User: The target is a WD-40 repeat-containing protein from Richelia sinica.

Target sequence: MYENTGFFMTTYSATSDWQVNNSLSLHRLERAIAVAGQEFSLILACCNSIPKQQQITTLLTTSSTLDIQAVNLSPETTTLYTTINDLLGQTQPAALIINGLEAVVEINQLLLSTNFIRNEFPKRFHCPIVLWVNDEILTKLVWLAPDLKNWAATTIRFELPAIQPVCLGT

Starting nanobody: QVQLQESGGGLVQPGGSLRLSCAASGSITSNVVWGWYRQAPGKQREPVAISITPSNLIYAEPVKGRFTISRDNAQNKVYLQMNSLKPEDTAVYYCWLLDLGRKTQSWGQGTQVTVSS

This is the structural model for those sequences.
Amino acid sequence: MYENTGFFMTTYSATSDWQVNNSLSLHRLERAIAVAGQEFSLILACCNSIPKQQQITTLLTTSSTLDIQAVNLSPETTTLYTTINDLLGQTQPAALIINGLEAVVEINQLLLSTNFIRNEFPKRFHCPIVLWVNDEILTKLVWLAPDLKNWAATTIRFELPAIQPVCLGT
Amino acid sequence: QVQLQESGGGLVQPGGSLRLSCAASGSITSNVVWGWYRQAPGKQREPVAISITPSNLIYAEPVKGRFTISRDNAQNKVYLQMNSLKPEDTAVYYCWLLDLGRKTQSWGQGTQVTVSS
Repeated sequence: MYENTGFFMTTYSATSDWQVNNSLSLHRLERAIAVAGQEFSLILACCNSIPKQQQITTLLTTSSTLDIQAVNLSPETTTLYTTINDLLGQTQPAALIINGLEAVVEINQLLLSTNFIRNEFPKRFHCPIVLWVNDEILTKLVWLAPDLKNWAATTIRFELPAIQPVCLGT
Repeated sequence: QVQLQESGGGLVQPGGSLRLSCAASGSITSNVVWGWYRQAPGKQREPVAISITPSNLIYAEPVKGRFTISRDNAQNKVYLQMNSLKPEDTAVYYCWLLDLGRKTQSWGQGTQVTVSS
């Protein structure tokens, strides 16, 4: 807790801060999906844990009344638009959640191609697209796909508890 | 600093062809992306063609089948072969280079292409 009037200042633990942040971030993500109104939008969700990304994705796809579909990219993916379009066929979900960017072998090519053809997304998809990223991918978006990155109003960040040495060593 | 120099623009009649060239001067790595963009008067600059690798080539829909991007890595050059030109292809064409090894990008100053009878 912070001191009032400067006589006393304390902070609560980093574990407490990350739990509060993630509850707020989940609410923001749920709201962004719920209010999209069948219009294309890009939502960047950042989490450095694939299991946590999957946990949140499962929560959204199973607990929502909306048709939320998840897409898991294969390592061989080179084009985001074509991959999503082929998987959906003629369907139009209420939202899409994209996982697996971290596993893409040619991530630079995928990001460059996506940025180049970005204007095709609102023509085909009339729903929010949530793109899961980690810090490395987010950095690559800034310089390889800046125009695509600019479509996202903000990045919704999910944090992890402080990492114990045993977890880093495995 | 890398500098890009375009050449090959000019006036051509509808149905004609032009070949644009762009050369990089200065130090670049072997891991580069080349591109061509264009800007018509009163319009925003738009993508035309990108060479992500020598074999991974992407074209904007209005130019597919008519334009071909290629590169010469040994000479640090990129080309745009423009066939079956139409009046709507009239624009200033810009060369673009993204050096993935240096994490830098560069733009040429542009070359005018005019398609008119």

Expert: However plausible they look, the structures and binding effects here are all computed, not measured.

User: Numbering sequentially along each chain, what happens on changing the nanobody's isoleucine 58 to glutamine? This CDR2 residue rests against the target's Ser113 and Phe116.

Expert: The mutation is predicted to be beneficial. Gln58 keeps both contacts and adds a hydrogen bond to Ser113, probably because its amide offers the hydroxyl a partner that isoleucine cannot. This mutant becomes the running best.

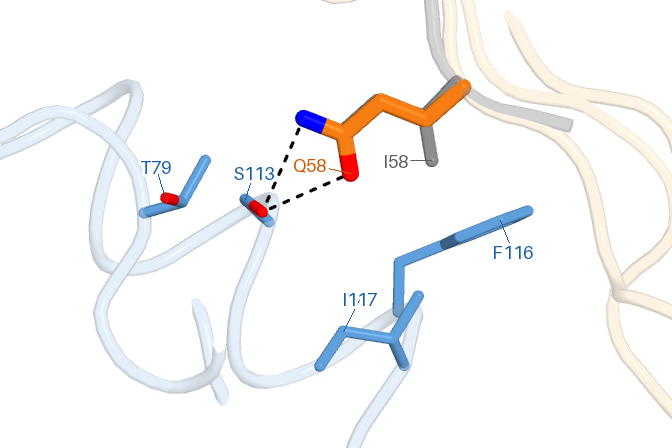
Isoleucine 58 to glutamine near Thr79, Ser113, Phe116 and Ile117, with the old side chain gray, the new one orange and target residues blue. Each close-up shows one of several predicted models, with close polar atoms joined by dashes; the text goes by what most predictions agree on, which may be fewer bonds.

User: What about isoleucine 50 to phenylalanine in CDR2, with leucine 98 to lysine in CDR3? They touch the target's Phe116 and Trp143, respectively.

Expert: The pair is computed to be strongly unfavorable and is dropped. No reliable binding pose emerges. A bulky ring could crowd Phe116, or a charge could disturb the greasy contact with Trp143.

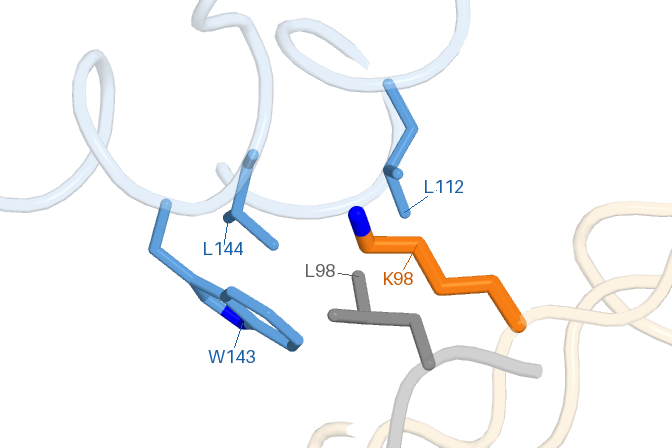
Leucine 98 to lysine near the target's Leu112, Trp143 and Leu144.

User: And asparagine 56 to phenylalanine, with glycine 101 to aspartate? Asn56 in CDR2 hydrogen-bonds to the target's Gln109, while Gly101 in CDR3 has no lasting contact.

Expert: This mutant is predicted to be beneficial and takes over as the running best. Phe56 gives up the hydrogen bond but lies against the target's Thr78, Thr79, Gln109 and Ser113, bridging a loop and a helix. Asp101 finds no steady partner. The broader packing is the likelier explanation, though the mutations are not separated.

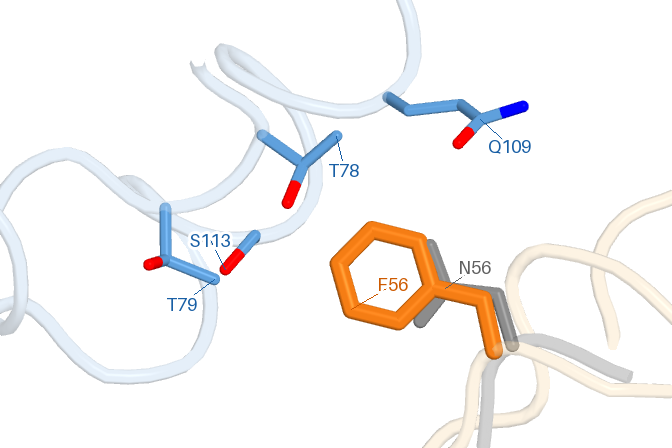
Asparagine 56 to phenylalanine near the target's Thr78, Thr79, Gln109 and Ser113.

User: With that ring between the target's loop and helix, how does phenylalanine 56 to tyrosine fare?

Expert: It is predicted to be deleterious, so Phe56 stays. Tyr56 hydrogen-bonds to the target's Ser113 and Thr78 backbone but loses the packing on Thr79. The new bonds may not repay that loss and the cost of taking a hydroxyl out of water.

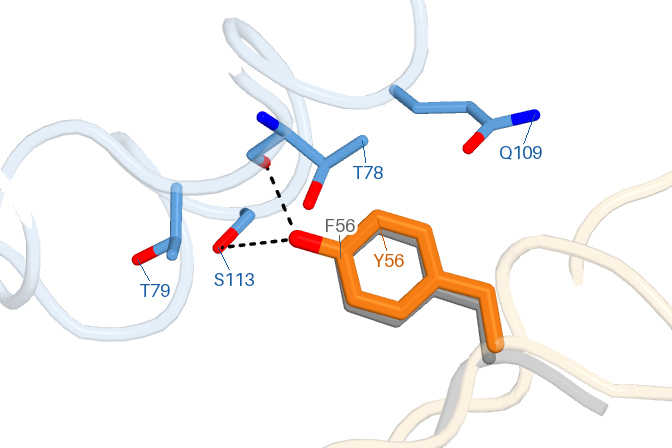
Phenylalanine 56 to tyrosine near the target's Thr78, Thr79, Gln109 and Ser113.

User: Consider phenylalanine 56 to asparagine with glutamine 58 to asparagine. The ring spans the target's loop and helix, and Gln58 contacts Ser113 and Phe116.

Expert: The computed effect is highly unfavorable, and neither is kept. Asn56 recovers its bond to Gln109 but leaves the loop, while Asn58 touches only Phe116. Both side chains seem too short, and both lose the target's Ser113.

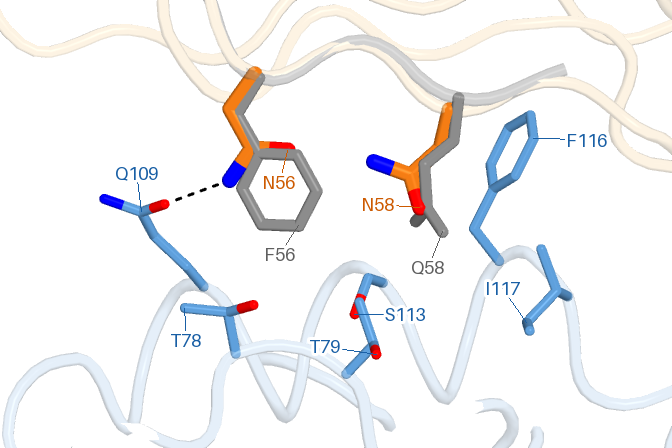
Glutamine 58 to asparagine and phenylalanine 56 to asparagine near the target's Thr78, Thr79, Gln109, Ser113, Phe116 and Ile117.

User: What of glutamine 58 to glutamate with tyrosine 59 to tryptophan, both in CDR2? Gln58 bonds to the target's Ser113 and lies against Phe116, which Tyr59 only grazes.

Expert: Together they are predicted to be beneficial, and both enter the running best. Glu58 preserves glutamine's contacts, Trp59 brushes the target's Phe116 and Ile117, and the nanobody's framework Tyr37 now meets Phe116. A carboxylate may accept the serine's hydrogen bond more strongly, or Phe116 may be better enclosed. Neither mutation can be credited alone.

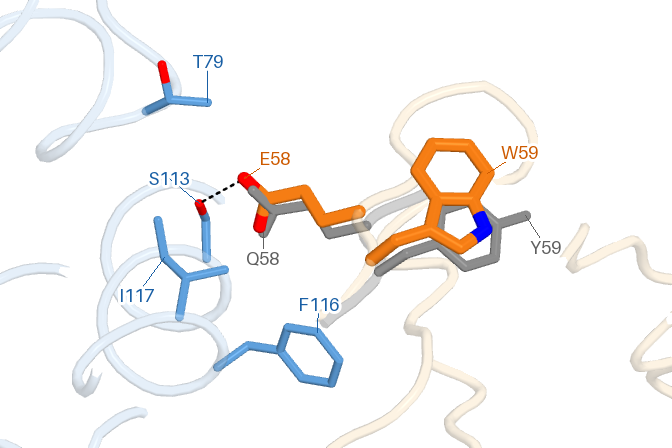
Glutamine 58 to glutamate and tyrosine 59 to tryptophan near the target's Thr79, Ser113, Phe116 and Ile117.

User: Lys103 in CDR3 lies against the target's Trp143. What does lysine 103 to glycine do?

Expert: The prediction is strongly deleterious, so lysine remains. Gly103 hardly reaches Trp143. Lysine's long hydrocarbon stem probably helps cover the indole ring, and glycine may also loosen the loop.

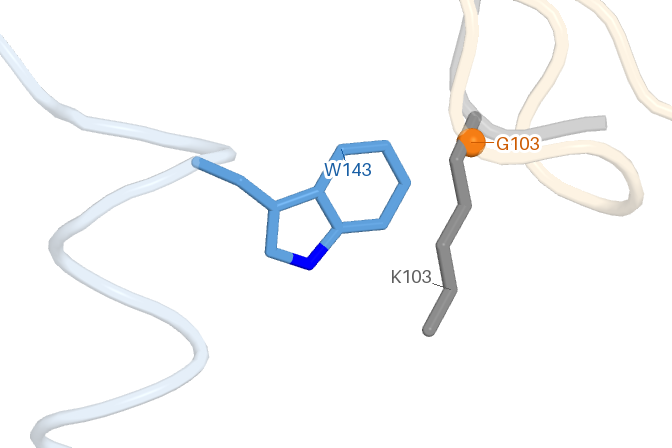
Lysine 103 to glycine beside the target's Trp143.

User: How about isoleucine 50 to leucine with threonine 53 to serine? These CDR2 residues rest on the target's Phe116 and Gln109, respectively.

Expert: This mutant is computed to be very unfavorable and is set aside. Leu50 still meets Phe116, and the nanobody's Phe56 picks up contact with Ser113, but Ser53 only skims Gln109. Losing threonine's methyl group may matter, as may leucine's different branching.

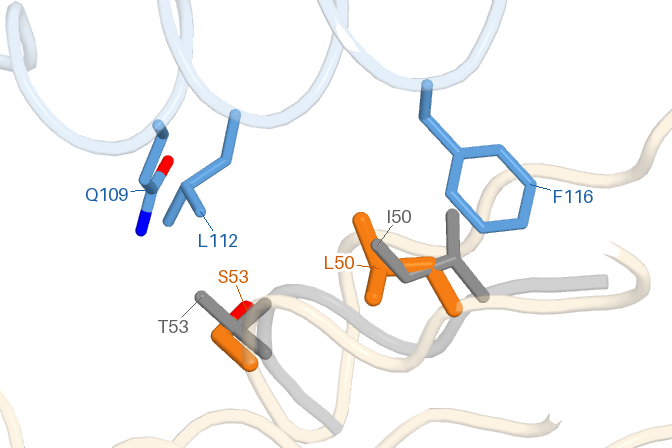
Isoleucine 50 to leucine and threonine 53 to serine near the target's Gln109, Leu112 and Phe116.

User: Suppose threonine 53 to serine accompanies phenylalanine 56 to tyrosine. In the running best, both touch the target's Gln109, and Phe56 also covers Thr78 and Thr79.

Expert: That is predicted to be strongly deleterious, and neither carries forward. Ser53 again barely reaches Gln109. Tyr56 bonds to the Thr78 backbone but packs only on Gln109. The nanobody's Glu61 is no longer close to the target's like-charged Glu120, yet any relief seems outweighed by thinner packing.

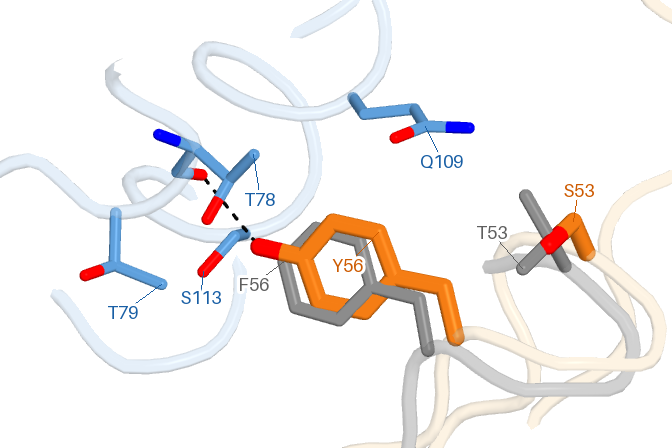
Phenylalanine 56 to tyrosine and threonine 53 to serine near the target's Thr78, Thr79, Gln109 and Ser113.

User: And phenylalanine 56 to tryptophan with leucine 100 to aspartate? Phe56 touches the target's Thr78, Thr79 and Gln109, and Leu100 in CDR3 touches Trp143.

Expert: The result is computed to be highly unfavorable, leaving the running best unchanged. The complex cannot be modelled with confidence. Tryptophan may be too large, and aspartate is a poor partner for an aromatic face.

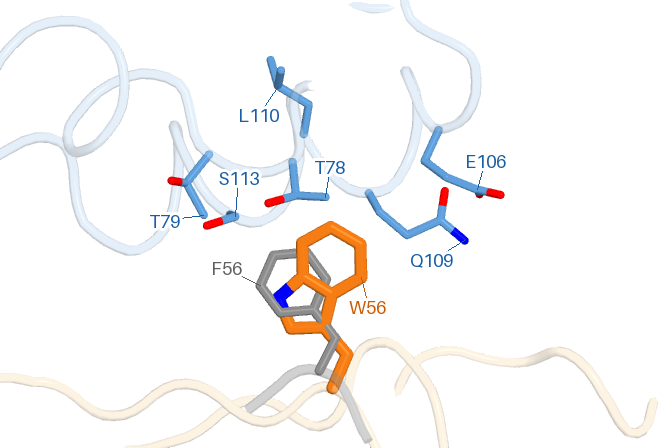
Phenylalanine 56 to tryptophan near the target's Thr78, Thr79, Glu106, Gln109, Leu110 and Ser113.

User: Glu58 bonds to the target's Ser113 and rests on Phe116. What about glutamate 58 to phenylalanine?

Expert: Its predicted effect is strongly deleterious, so Glu58 stays. Phe58 touches the target's Thr79, Ser113, Phe116 and Ile117 but cannot make the hydrogen bond. The nanobody's Tyr37 also loses Phe116, and its Glu61 loses packing on Glu120, suggesting that the ring shifts the interface.

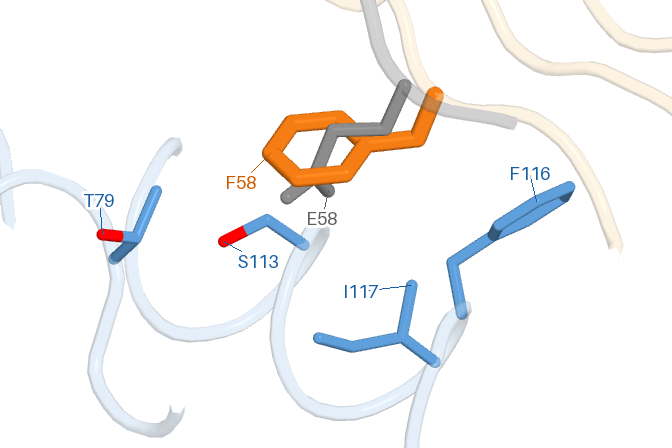
Glutamate 58 to phenylalanine near the target's Thr79, Ser113, Phe116 and Ile117.

User: Take phenylalanine 56 to tryptophan with leucine 98 to tyrosine. Phe56 sits against the target's loop and Gln109, and Leu98 against Trp143.

Expert: This pair is computed to be very unfavorable and is discarded. No dependable pose is found. Both side chains grow, so crowding is plausible, but neither can be singled out.

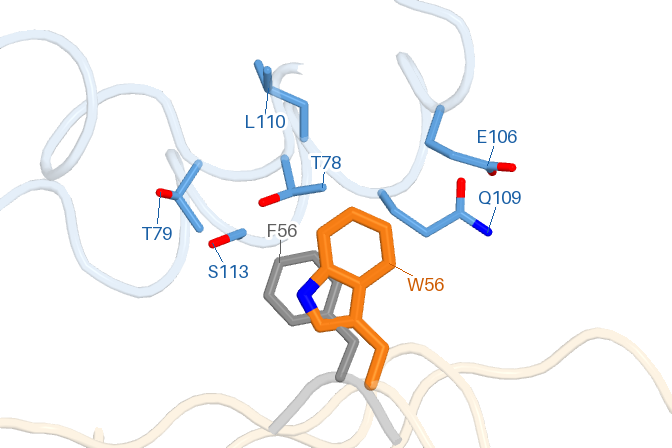
Phenylalanine 56 to tryptophan near the target's Thr78, Thr79, Glu106, Gln109, Leu110 and Ser113.

User: What about isoleucine 52 to glutamine with phenylalanine 56 to asparagine? Ile52 in CDR2 lies along the target's Gln109, Leu112 and Ser113, while Phe56 links Gln109 to the loop.

Expert: The mutant is predicted to be highly deleterious and is not kept. Its placement on the target is uncertain. Replacing both hydrophobic side chains with amides probably removes too much packing along the helix.

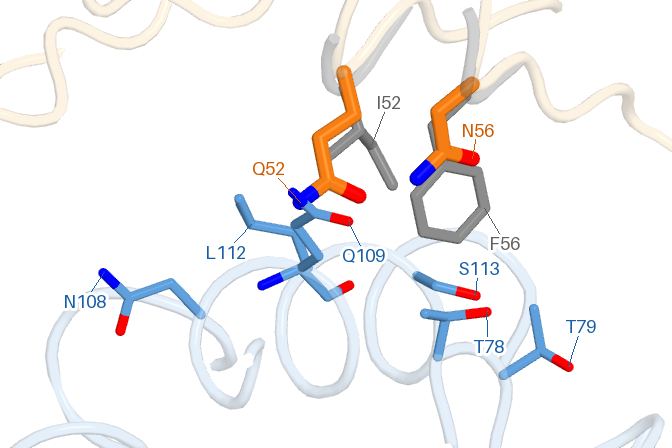
Isoleucine 52 to glutamine and phenylalanine 56 to asparagine, overlaid on the earlier design's pose, near the target's Thr78, Thr79, Asn108, Gln109, Leu112 and Ser113.

User: With Glu58 and Trp59 now present, how does phenylalanine 56 to tyrosine fare alone? Phe56 still touches the target's Thr78, Thr79 and Gln109.

Expert: It is computed to be unfavorable, so phenylalanine remains. Tyr56 bonds to Ser113 and the Thr78 backbone but again loses Thr79, and the nanobody's Glu58 stops packing on Ser113. The setback is smaller than with Ser53 included, suggesting that Thr53 matters in its own right.

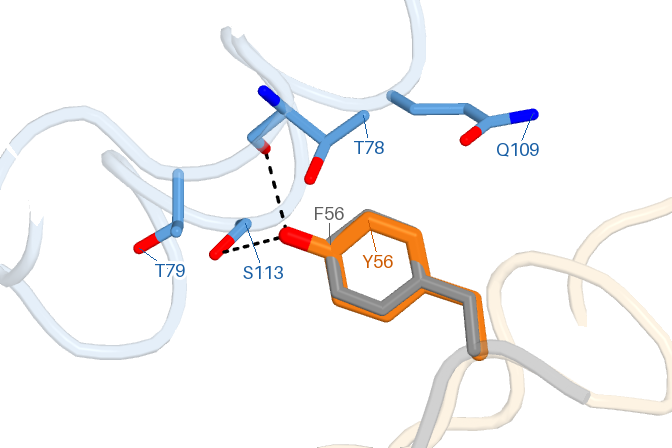
Phenylalanine 56 to tyrosine near the target's Thr78, Thr79, Gln109 and Ser113.

User: And phenylalanine 56 to threonine, at that same contact with the target's loop and Gln109?

Expert: A strongly deleterious effect is predicted, and the running best stands. No convincing pose results. Threonine is probably too small to bridge loop and helix.

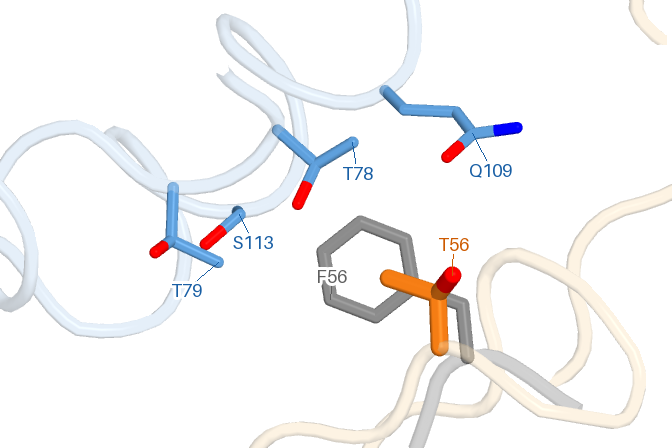
Phenylalanine 56 to threonine near the target's Thr78, Thr79, Gln109 and Ser113.

User: What about isoleucine 50 to leucine with leucine 98 to isoleucine? They touch the target's Phe116 and Trp143, respectively.

Expert: These swaps are computed to be highly unfavorable and are dropped. Both contacts persist, and the nanobody's Phe56 gains Ser113, so the contacts do not explain the result. Side-chain branching may matter at one or both positions.

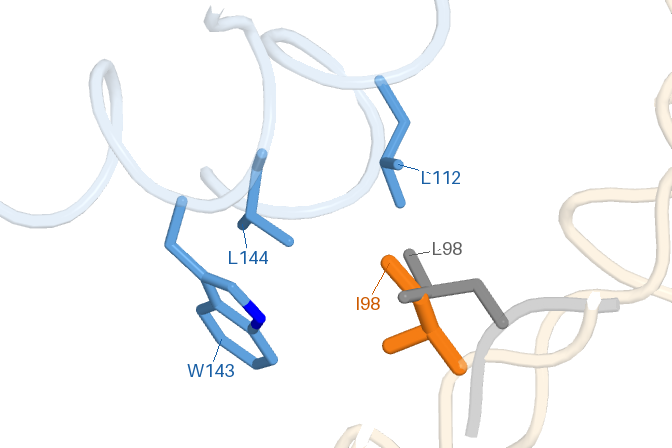
Leucine 98 to isoleucine near the target's Leu112, Trp143 and Leu144.

User: Which design is best overall, and what does this target want?

Expert: The best carries asparagine 56 to phenylalanine, isoleucine 58 to glutamate, tyrosine 59 to tryptophan and glycine 101 to aspartate. It is predicted to be far more favorable than the start, with a confidently modelled interface.

Final nanobody: QVQLQESGGGLVQPGGSLRLSCAASGSITSNVVWGWYRQAPGKQREPVAISITPSFLEWAEPVKGRFTISRDNAQNKVYLQMNSLKPEDTAVYYCWLLDLDRKTQSWGQGTQVTVSS

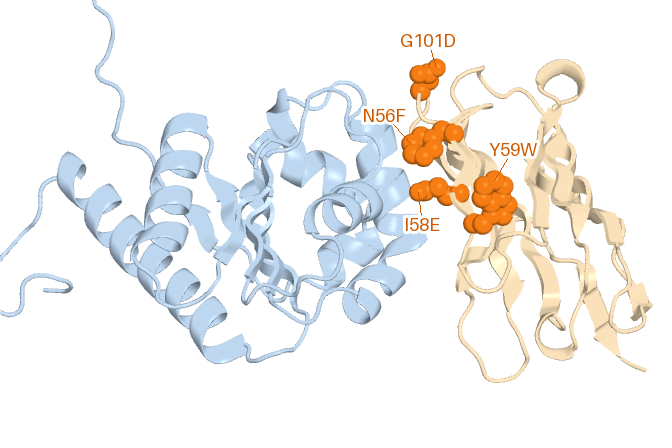
The final complex, with the target pale blue, the nanobody pale orange and side chains that differ from the start as orange spheres.

The predictions favor close packing around two target aromatics: Phe116, met by the nanobody's Tyr37, Pro47 and Ile50, and Trp143, covered by its Leu98, Leu100 and long Lys103 side chain. Along the target helix bearing Gln109, Leu112 and Ser113, they favor keeping Ile52 and Thr53. Nanobody position 56 does best with phenylalanine reaching the target's Thr78 and Thr79, and position 58 with glutamate or glutamine, long and polar enough to hydrogen-bond to Ser113.

They disfavor a smaller or hydroxyl-bearing residue at 56, phenylalanine at 58 and glycine at 103. Tryptophan at 56, new charges beside Trp143 and altered shapes at 50 and 98 also look risky, though that evidence comes only from paired mutations.